# Fitting an antibody to a polar loop on a fungal TUDOR domain

A loop rich in small, polar residues is an awkward thing to grip. It offers little greasy surface to bury, and each polar group that gives up water needs a new partner. That is the problem at this site on a hypervirulence associated protein TUDOR domain-containing protein from Agaricomycetes.

Target sequence: MEIMVEYKKGDHVEYRPIAKGSDNVSHSTGEITNVTEEGGQTKYTIRNDNTGKETTYQPPNIVGRT

Starting antibody Fv: VH: QVQLVQSGAEVKKPGASVKVSCKASGYTFTYYPLNWMRQAPGQGLEWMGWIHPGYGPTDYADKFQGRVTFTLDTSISTAYMELSRLRSDDTAVYYCAREATGAEKRSYWGQGTLVTVSS VL: DVVMTQSPLSLPVTLGQPASISCRSSQSLLLDDEFNTLHWYLQKPGQSPQLLIYKASNRASGVPDRFSGSGSGTDFTLKISRVEAEDVGVYYCMQSLHPPPTFGQGTKLEIK

Numbering runs sequentially along each chain, rather than by an antibody convention. All structures and outcomes here are computed, with no lab measurement behind them.

## Round 1: heavy-chain Ala100→Phe

Ala100, in CDR-H3, makes a backbone-to-backbone hydrogen bond with target Asn24. With phenylalanine, predicted affinity shows no departure from the starting design, so alanine stays. The ring meets target Val25 and the backbone adds a bond to target His27, but light-chain Tyr54 loses Val25, perhaps offsetting the gains.

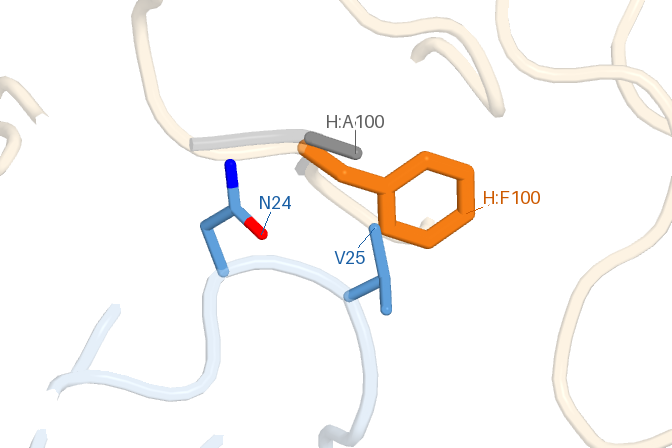
Heavy-chain Ala100→Phe beside target Asn24 and Val25, with the old side chain gray, the new one orange and the target's residues blue. Dashes in these pictures mark polar contacts in a single prediction; the text goes by what most predictions agree on, which may be fewer bonds.

## Round 2: heavy-chain Asp59→Gln

Asp59, in CDR-H2, forms a salt bridge with target Lys20. The computed consequence for complex formation is a loss. The variant has no reliable pose to inspect, though removing the negative charge is a plausible cause.

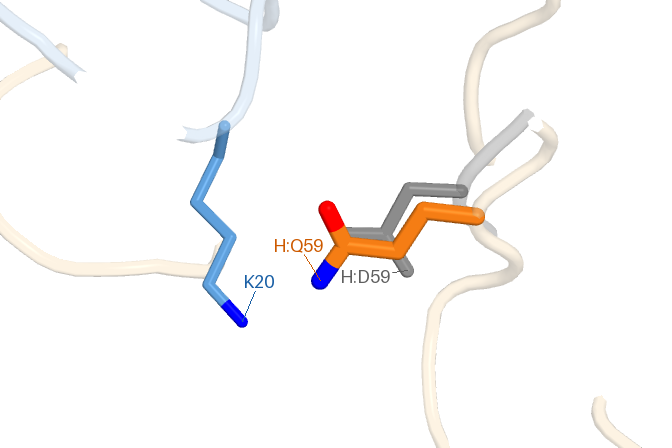
Heavy-chain Asp59→Gln beside target Lys20.

## Round 3: light-chain Lys55→Ser

Lys55, in CDR-L2, rests against target Ser26 and hydrogen-bonds to the backbone of target His27. Against the best design so far, predicted binding is weaker. The new arrangement is uncertain, but serine is probably too short to reach that backbone.

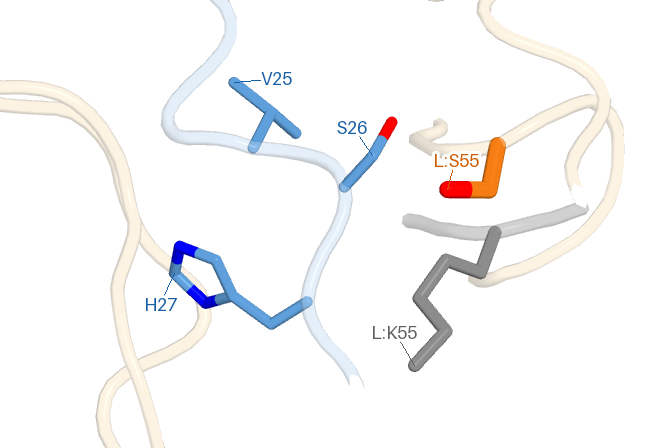
Light-chain Lys55→Ser with target Val25, Ser26 and His27.

## Round 4: heavy-chain Tyr55→His

Tyr55, in CDR-H2, covers target Met4, Pro59 and Pro60. The modelled outcome for engagement is a loss. No dependable structure emerges; a smaller, more polar ring may suit this nonpolar patch less well.

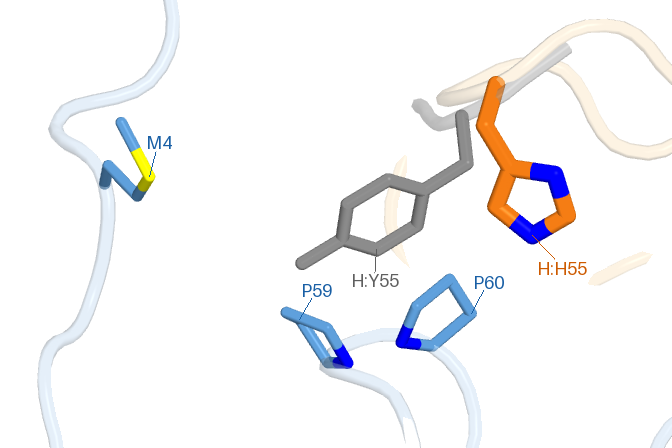
Heavy-chain Tyr55→His with target Met4, Pro59 and Pro60.

## Round 5: heavy-chain Gly102→Ala

Gly102, in CDR-H3, hydrogen-bonds through its backbone to target Glu14. One would expect the alanine variant to bind about as tightly as the best design so far. The bond survives, suggesting room for a methyl group but no use for it.

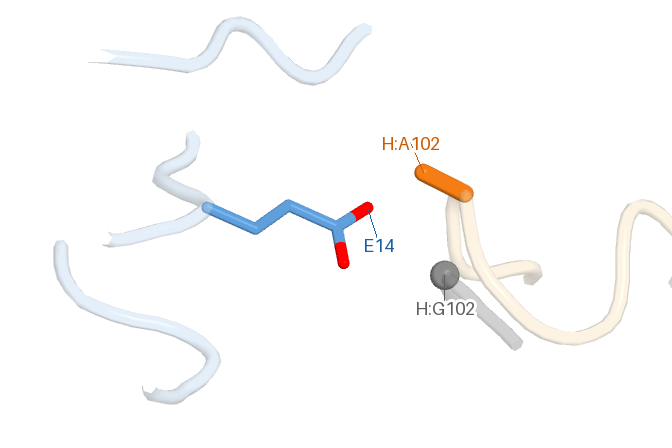
Heavy-chain Gly102→Ala beside target Glu14.

## Round 6: heavy-chain Tyr31→Phe

Tyr31, in CDR-H1, only grazes target Ile3, Val5 and Arg16. Predicted affinity is essentially unchanged. Phenylalanine still brushes Ile3 and Arg16, so the hydroxyl seems to contribute little.

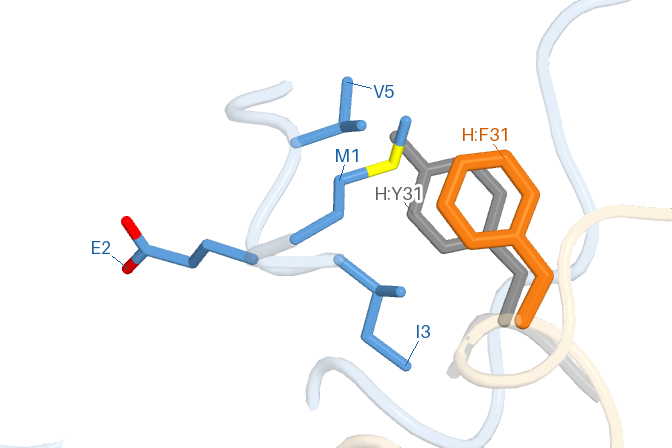
Heavy-chain Tyr31→Phe with target Met1, Glu2, Ile3 and Val5.

## Round 7: heavy-chain Trp50→Tyr

Trp50, in CDR-H2, lies along target Lys20, Gly21 and Ser22. The replacement makes no appreciable difference to computed complex formation. Tyrosine covers the same stretch, so a smaller aromatic face apparently suffices.

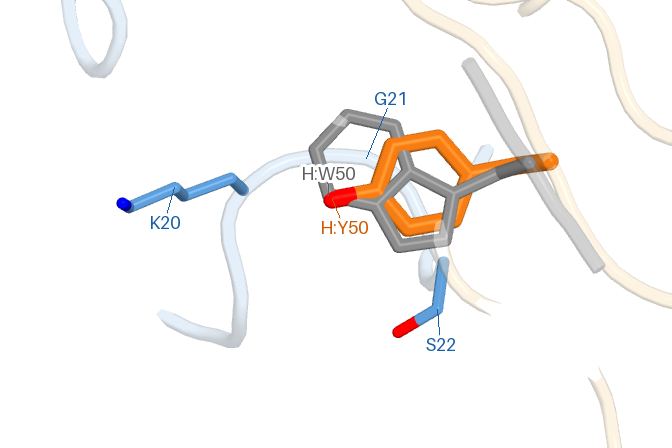
Heavy-chain Trp50→Tyr with target Lys20, Gly21 and Ser22.

## Round 8: heavy-chain Ala100→His

Ala100 holds target Asn24 through its backbone alone. Predicted binding with histidine is about equivalent, and the starting design remains the best so far. Histidine keeps that bond, touches target Val25 and hydrogen-bonds to its backbone, additions that may only repay the cost of displacing water.

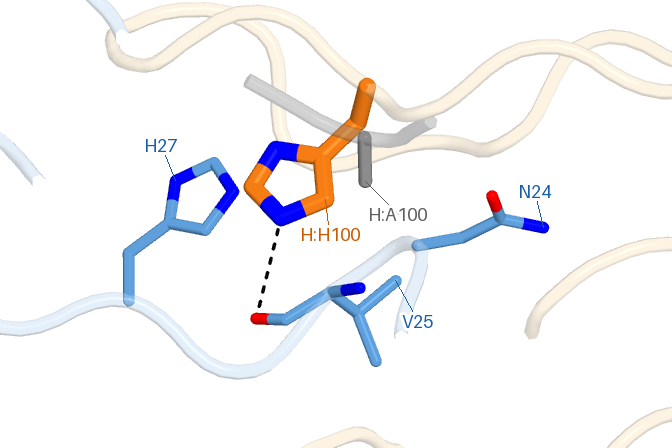
Heavy-chain Ala100→His with target Asn24, Val25 and His27.

## Round 9: light-chain Ser96→Asp

Ser96, in CDR-L3, touches and hydrogen-bonds to target Asp23. The predicted outcome for engagement is an improvement, and the replacement is carried forward.

Aspartate stays against Asp23 while bonding to the backbone of target Asn24, Val25 and Ser26, and to the Ser26 side chain. A carboxylate can accept hydrogen bonds from a run of backbone NH groups. That probably outweighs both the nearby like charge and the contacts that heavy-chain Trp47 and Trp50 lose.

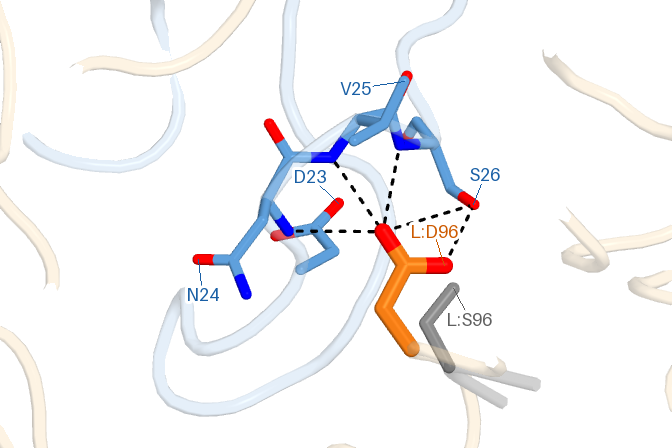
Light-chain Ser96→Asp with target Asp23, Asn24, Val25 and Ser26.

## Round 10: light-chain Asp96→Asn

Asp96 now gathers the target backbone from Asn24 to Ser26. One would expect the asparagine variant to bind more weakly, so aspartate stays. Of this position's contacts, only the hydrogen bond to target Ser26 remains. The two side chains are nearly the same size, which points to charge and paired acceptor oxygens as the useful features.

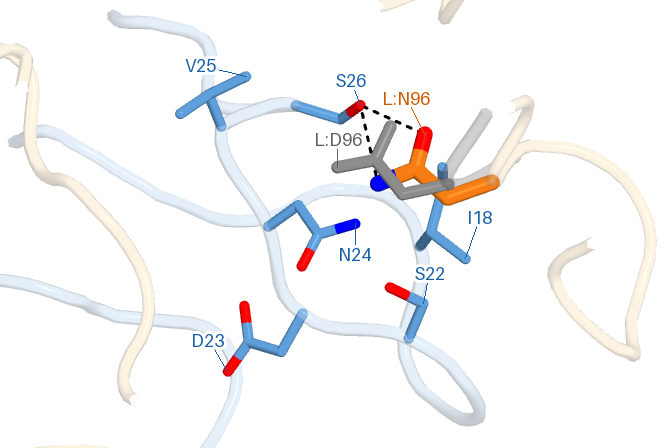
Light-chain Asp96→Asn with target Ile18 and Ser22 through Ser26.

## Round 11: light-chain Lys55→Leu

Lys55 still donates a hydrogen bond to the backbone of target His27. Predicted affinity declines sharply from the best design so far. The pose is unresolved, but leucine's side chain cannot donate such a bond. Together with serine, it suggests a need for both reach and a polar tip.

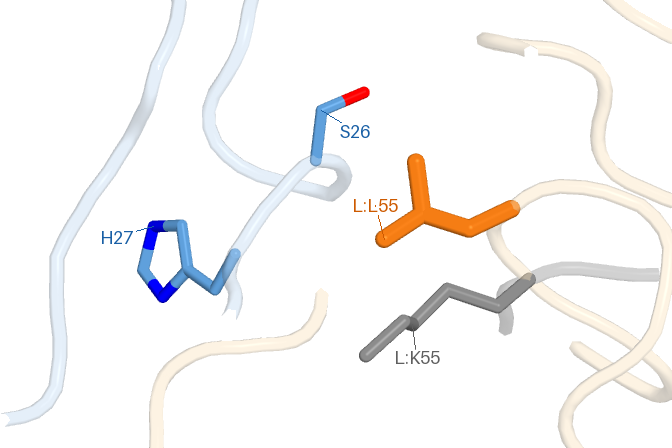
Light-chain Lys55→Leu beside target Ser26 and His27.

## Round 12: heavy-chain Glu99→Leu

Glu99, in CDR-H3, forms a salt bridge with target Arg16, hydrogen-bonds to target His27 and touches target Asn24. The computed consequence for complex formation is a large loss. No trustworthy geometry results, but leucine would presumably leave these polar groups without a partner.

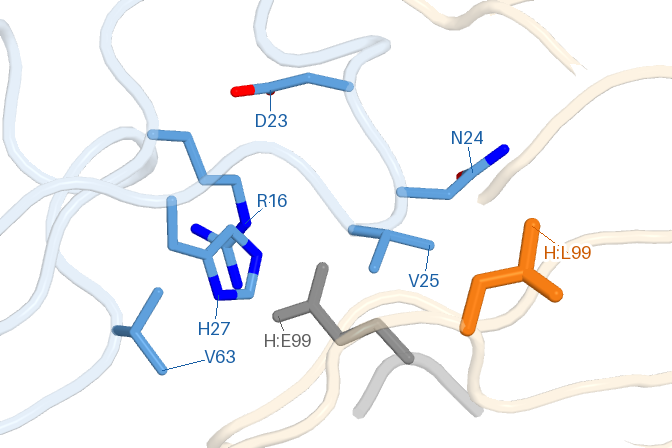
Heavy-chain Glu99→Leu, overlaid on the earlier design's pose, near target Arg16, Asn24 and His27.

## Round 13: heavy-chain Pro57→Leu

Pro57, in CDR-H2, has no consistent contact with the target. Against the best design so far, predicted binding is stronger, and leucine is kept. It reaches target Pro60, probably extending the nonpolar cover that heavy-chain Tyr55 gives this helical patch.

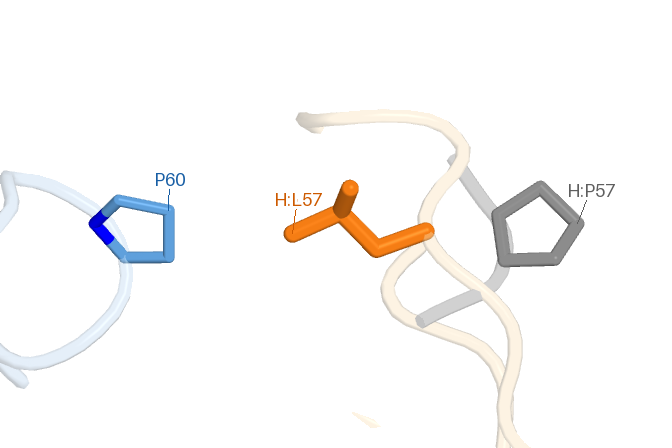
Heavy-chain Pro57→Leu beside target Pro60.

## Round 14: heavy-chain Tyr55→Leu

Tyr55 still spans target Met4, Pro59 and Pro60. The modelled outcome for engagement is a loss, so tyrosine stays. Leucine touches only Pro60. Given the histidine result, the patch seems to favor a broad aromatic ring, a common partner for proline.

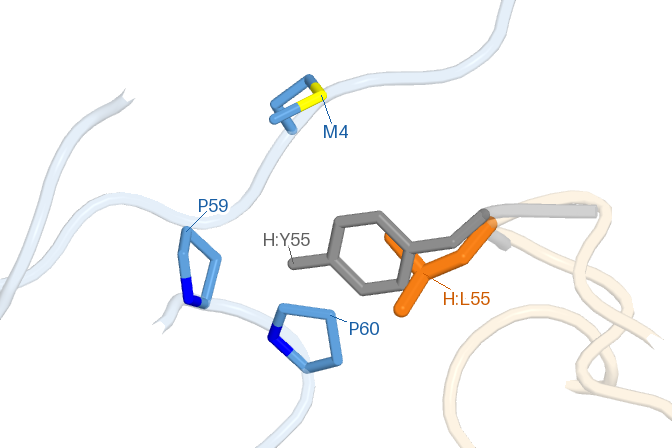
Heavy-chain Tyr55→Leu with target Met4, Pro59 and Pro60.

## Round 15: heavy-chain Ala100→Phe

In the best design so far, the backbone of Ala100 bonds to target His27. One would expect the phenylalanine variant to bind more tightly, and it is carried forward.

Phe100 keeps that bond, adds a backbone bond to target Asn24 and leans on target Val25. Heavy-chain Pro33 and Asn35 gain contact with target Gly21, although heavy-chain Thr101 loses target Val63. The same replacement is neutral in round 1, so its value appears to depend on light-chain Asp96, heavy-chain Leu57 or both; no variant separates these possibilities.

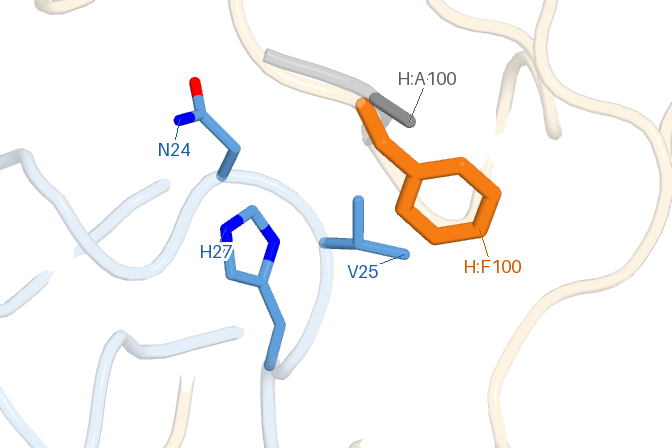
Heavy-chain Ala100→Phe with target Asn24, Val25 and His27.

## Round 16: heavy-chain Glu99→Asp

Glu99 sits against target Arg16, Asn24 and His27. Shortening it brings a large loss in computed complex formation. Aspartate retains the salt bridge and hydrogen bond, but no longer nestles against Arg16 and His27, and heavy-chain Pro33, Asn35 and Trp50 lose contacts at target Gly21 and Ser22. Reaching the same partners with a shorter arm may pull the surrounding interface out of place.

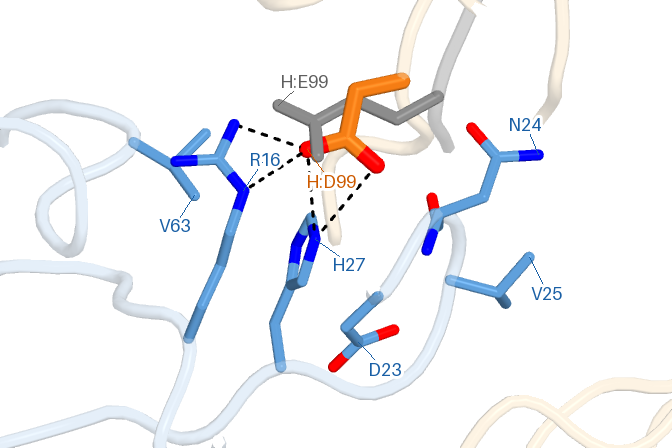
Heavy-chain Glu99→Asp near target Arg16, Asn24 and His27.

## Round 17: heavy-chain Asp59→Lys

Asp59 no longer has a persistent partner on the target. Predicted binding with lysine is far weaker than for the best design so far. Lysine skims target Lys20, Gly21 and Ser22, while heavy-chain Pro33, Asn35 and Trp50 lose contacts along that stretch. Repulsion from Lys20 is a likely cause, and a preference for negative charge would also explain the glutamine result.

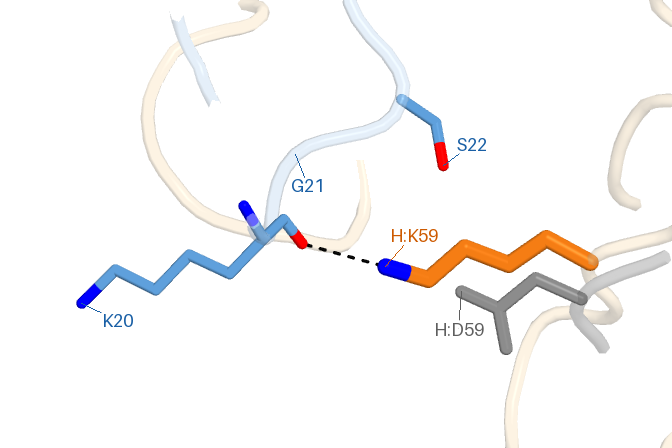
Heavy-chain Asp59→Lys with target Lys20, Gly21 and Ser22.

## Round 18: light-chain Phe35→Glu

Phe35, in CDR-L1, presses against target Ser26 and His27. The predicted outcome for engagement is a large loss. The variant cannot be placed with confidence, but a flexible, charged side chain is probably a poor substitute for a flat ring here.

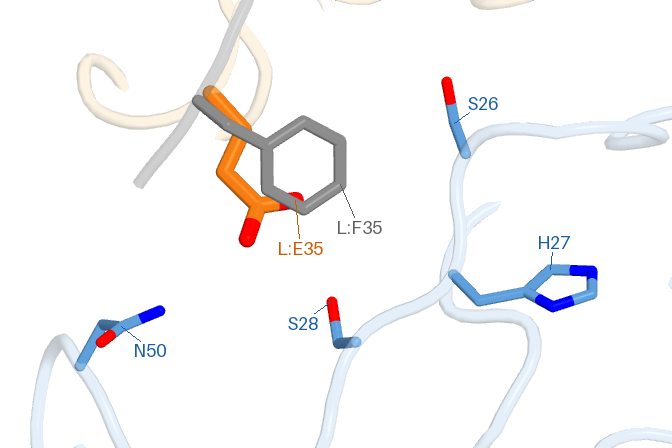
Light-chain Phe35→Glu, overlaid on the earlier design's pose, with target Ser26, His27, Ser28 and Asn50.

## What this target wants

The best design overall carries light-chain Ser96→Asp + heavy-chain Pro57→Leu + heavy-chain Ala100→Phe, and is predicted to bind far better than the start.

Final sequence: VH: QVQLVQSGAEVKKPGASVKVSCKASGYTFTYYPLNWMRQAPGQGLEWMGWIHPGYGLTDYADKFQGRVTFTLDTSISTAYMELSRLRSDDTAVYYCAREFTGAEKRSYWGQGTLVTVSS VL: DVVMTQSPLSLPVTLGQPASISCRSSQSLLLDDEFNTLHWYLQKPGQSPQLLIYKASNRASGVPDRFSGSGSGTDFTLKISRVEAEDVGVYYCMQDLHPPPTFGQGTKLEIK

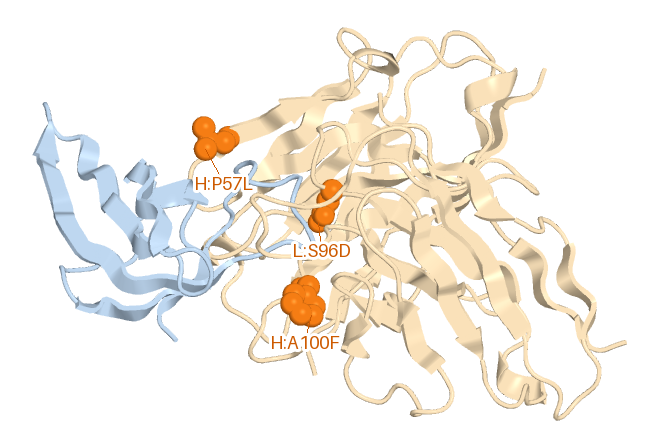
The final complex, with the target pale blue, the antibody pale orange and side chains that differ from the start as orange spheres.

Around the target's polar loop, the predictions favor charged groups with the proper reach: light-chain Asp96 for the backbone of target Asn24 to Ser26, light-chain Lys55 for the backbone of target His27, and heavy-chain Glu99 for target Arg16 and His27. They also favor an acid at heavy-chain position 59, near target Lys20, even without a lasting salt bridge.

Nonpolar surfaces complete the modelled fit. Heavy-chain Tyr55 and Leu57 cover the target's proline patch, light-chain Phe35 backs target Ser26 and His27, and heavy-chain Phe100 meets target Val25, helping once the other two replacements are present. Heavy-chain positions 31, 50 and 102 tolerate the conservative changes tried.

The predictions argue against neutralizing or reversing the key charges, shortening heavy-chain Glu99, or giving up the broad rings of heavy-chain Tyr55 and light-chain Phe35.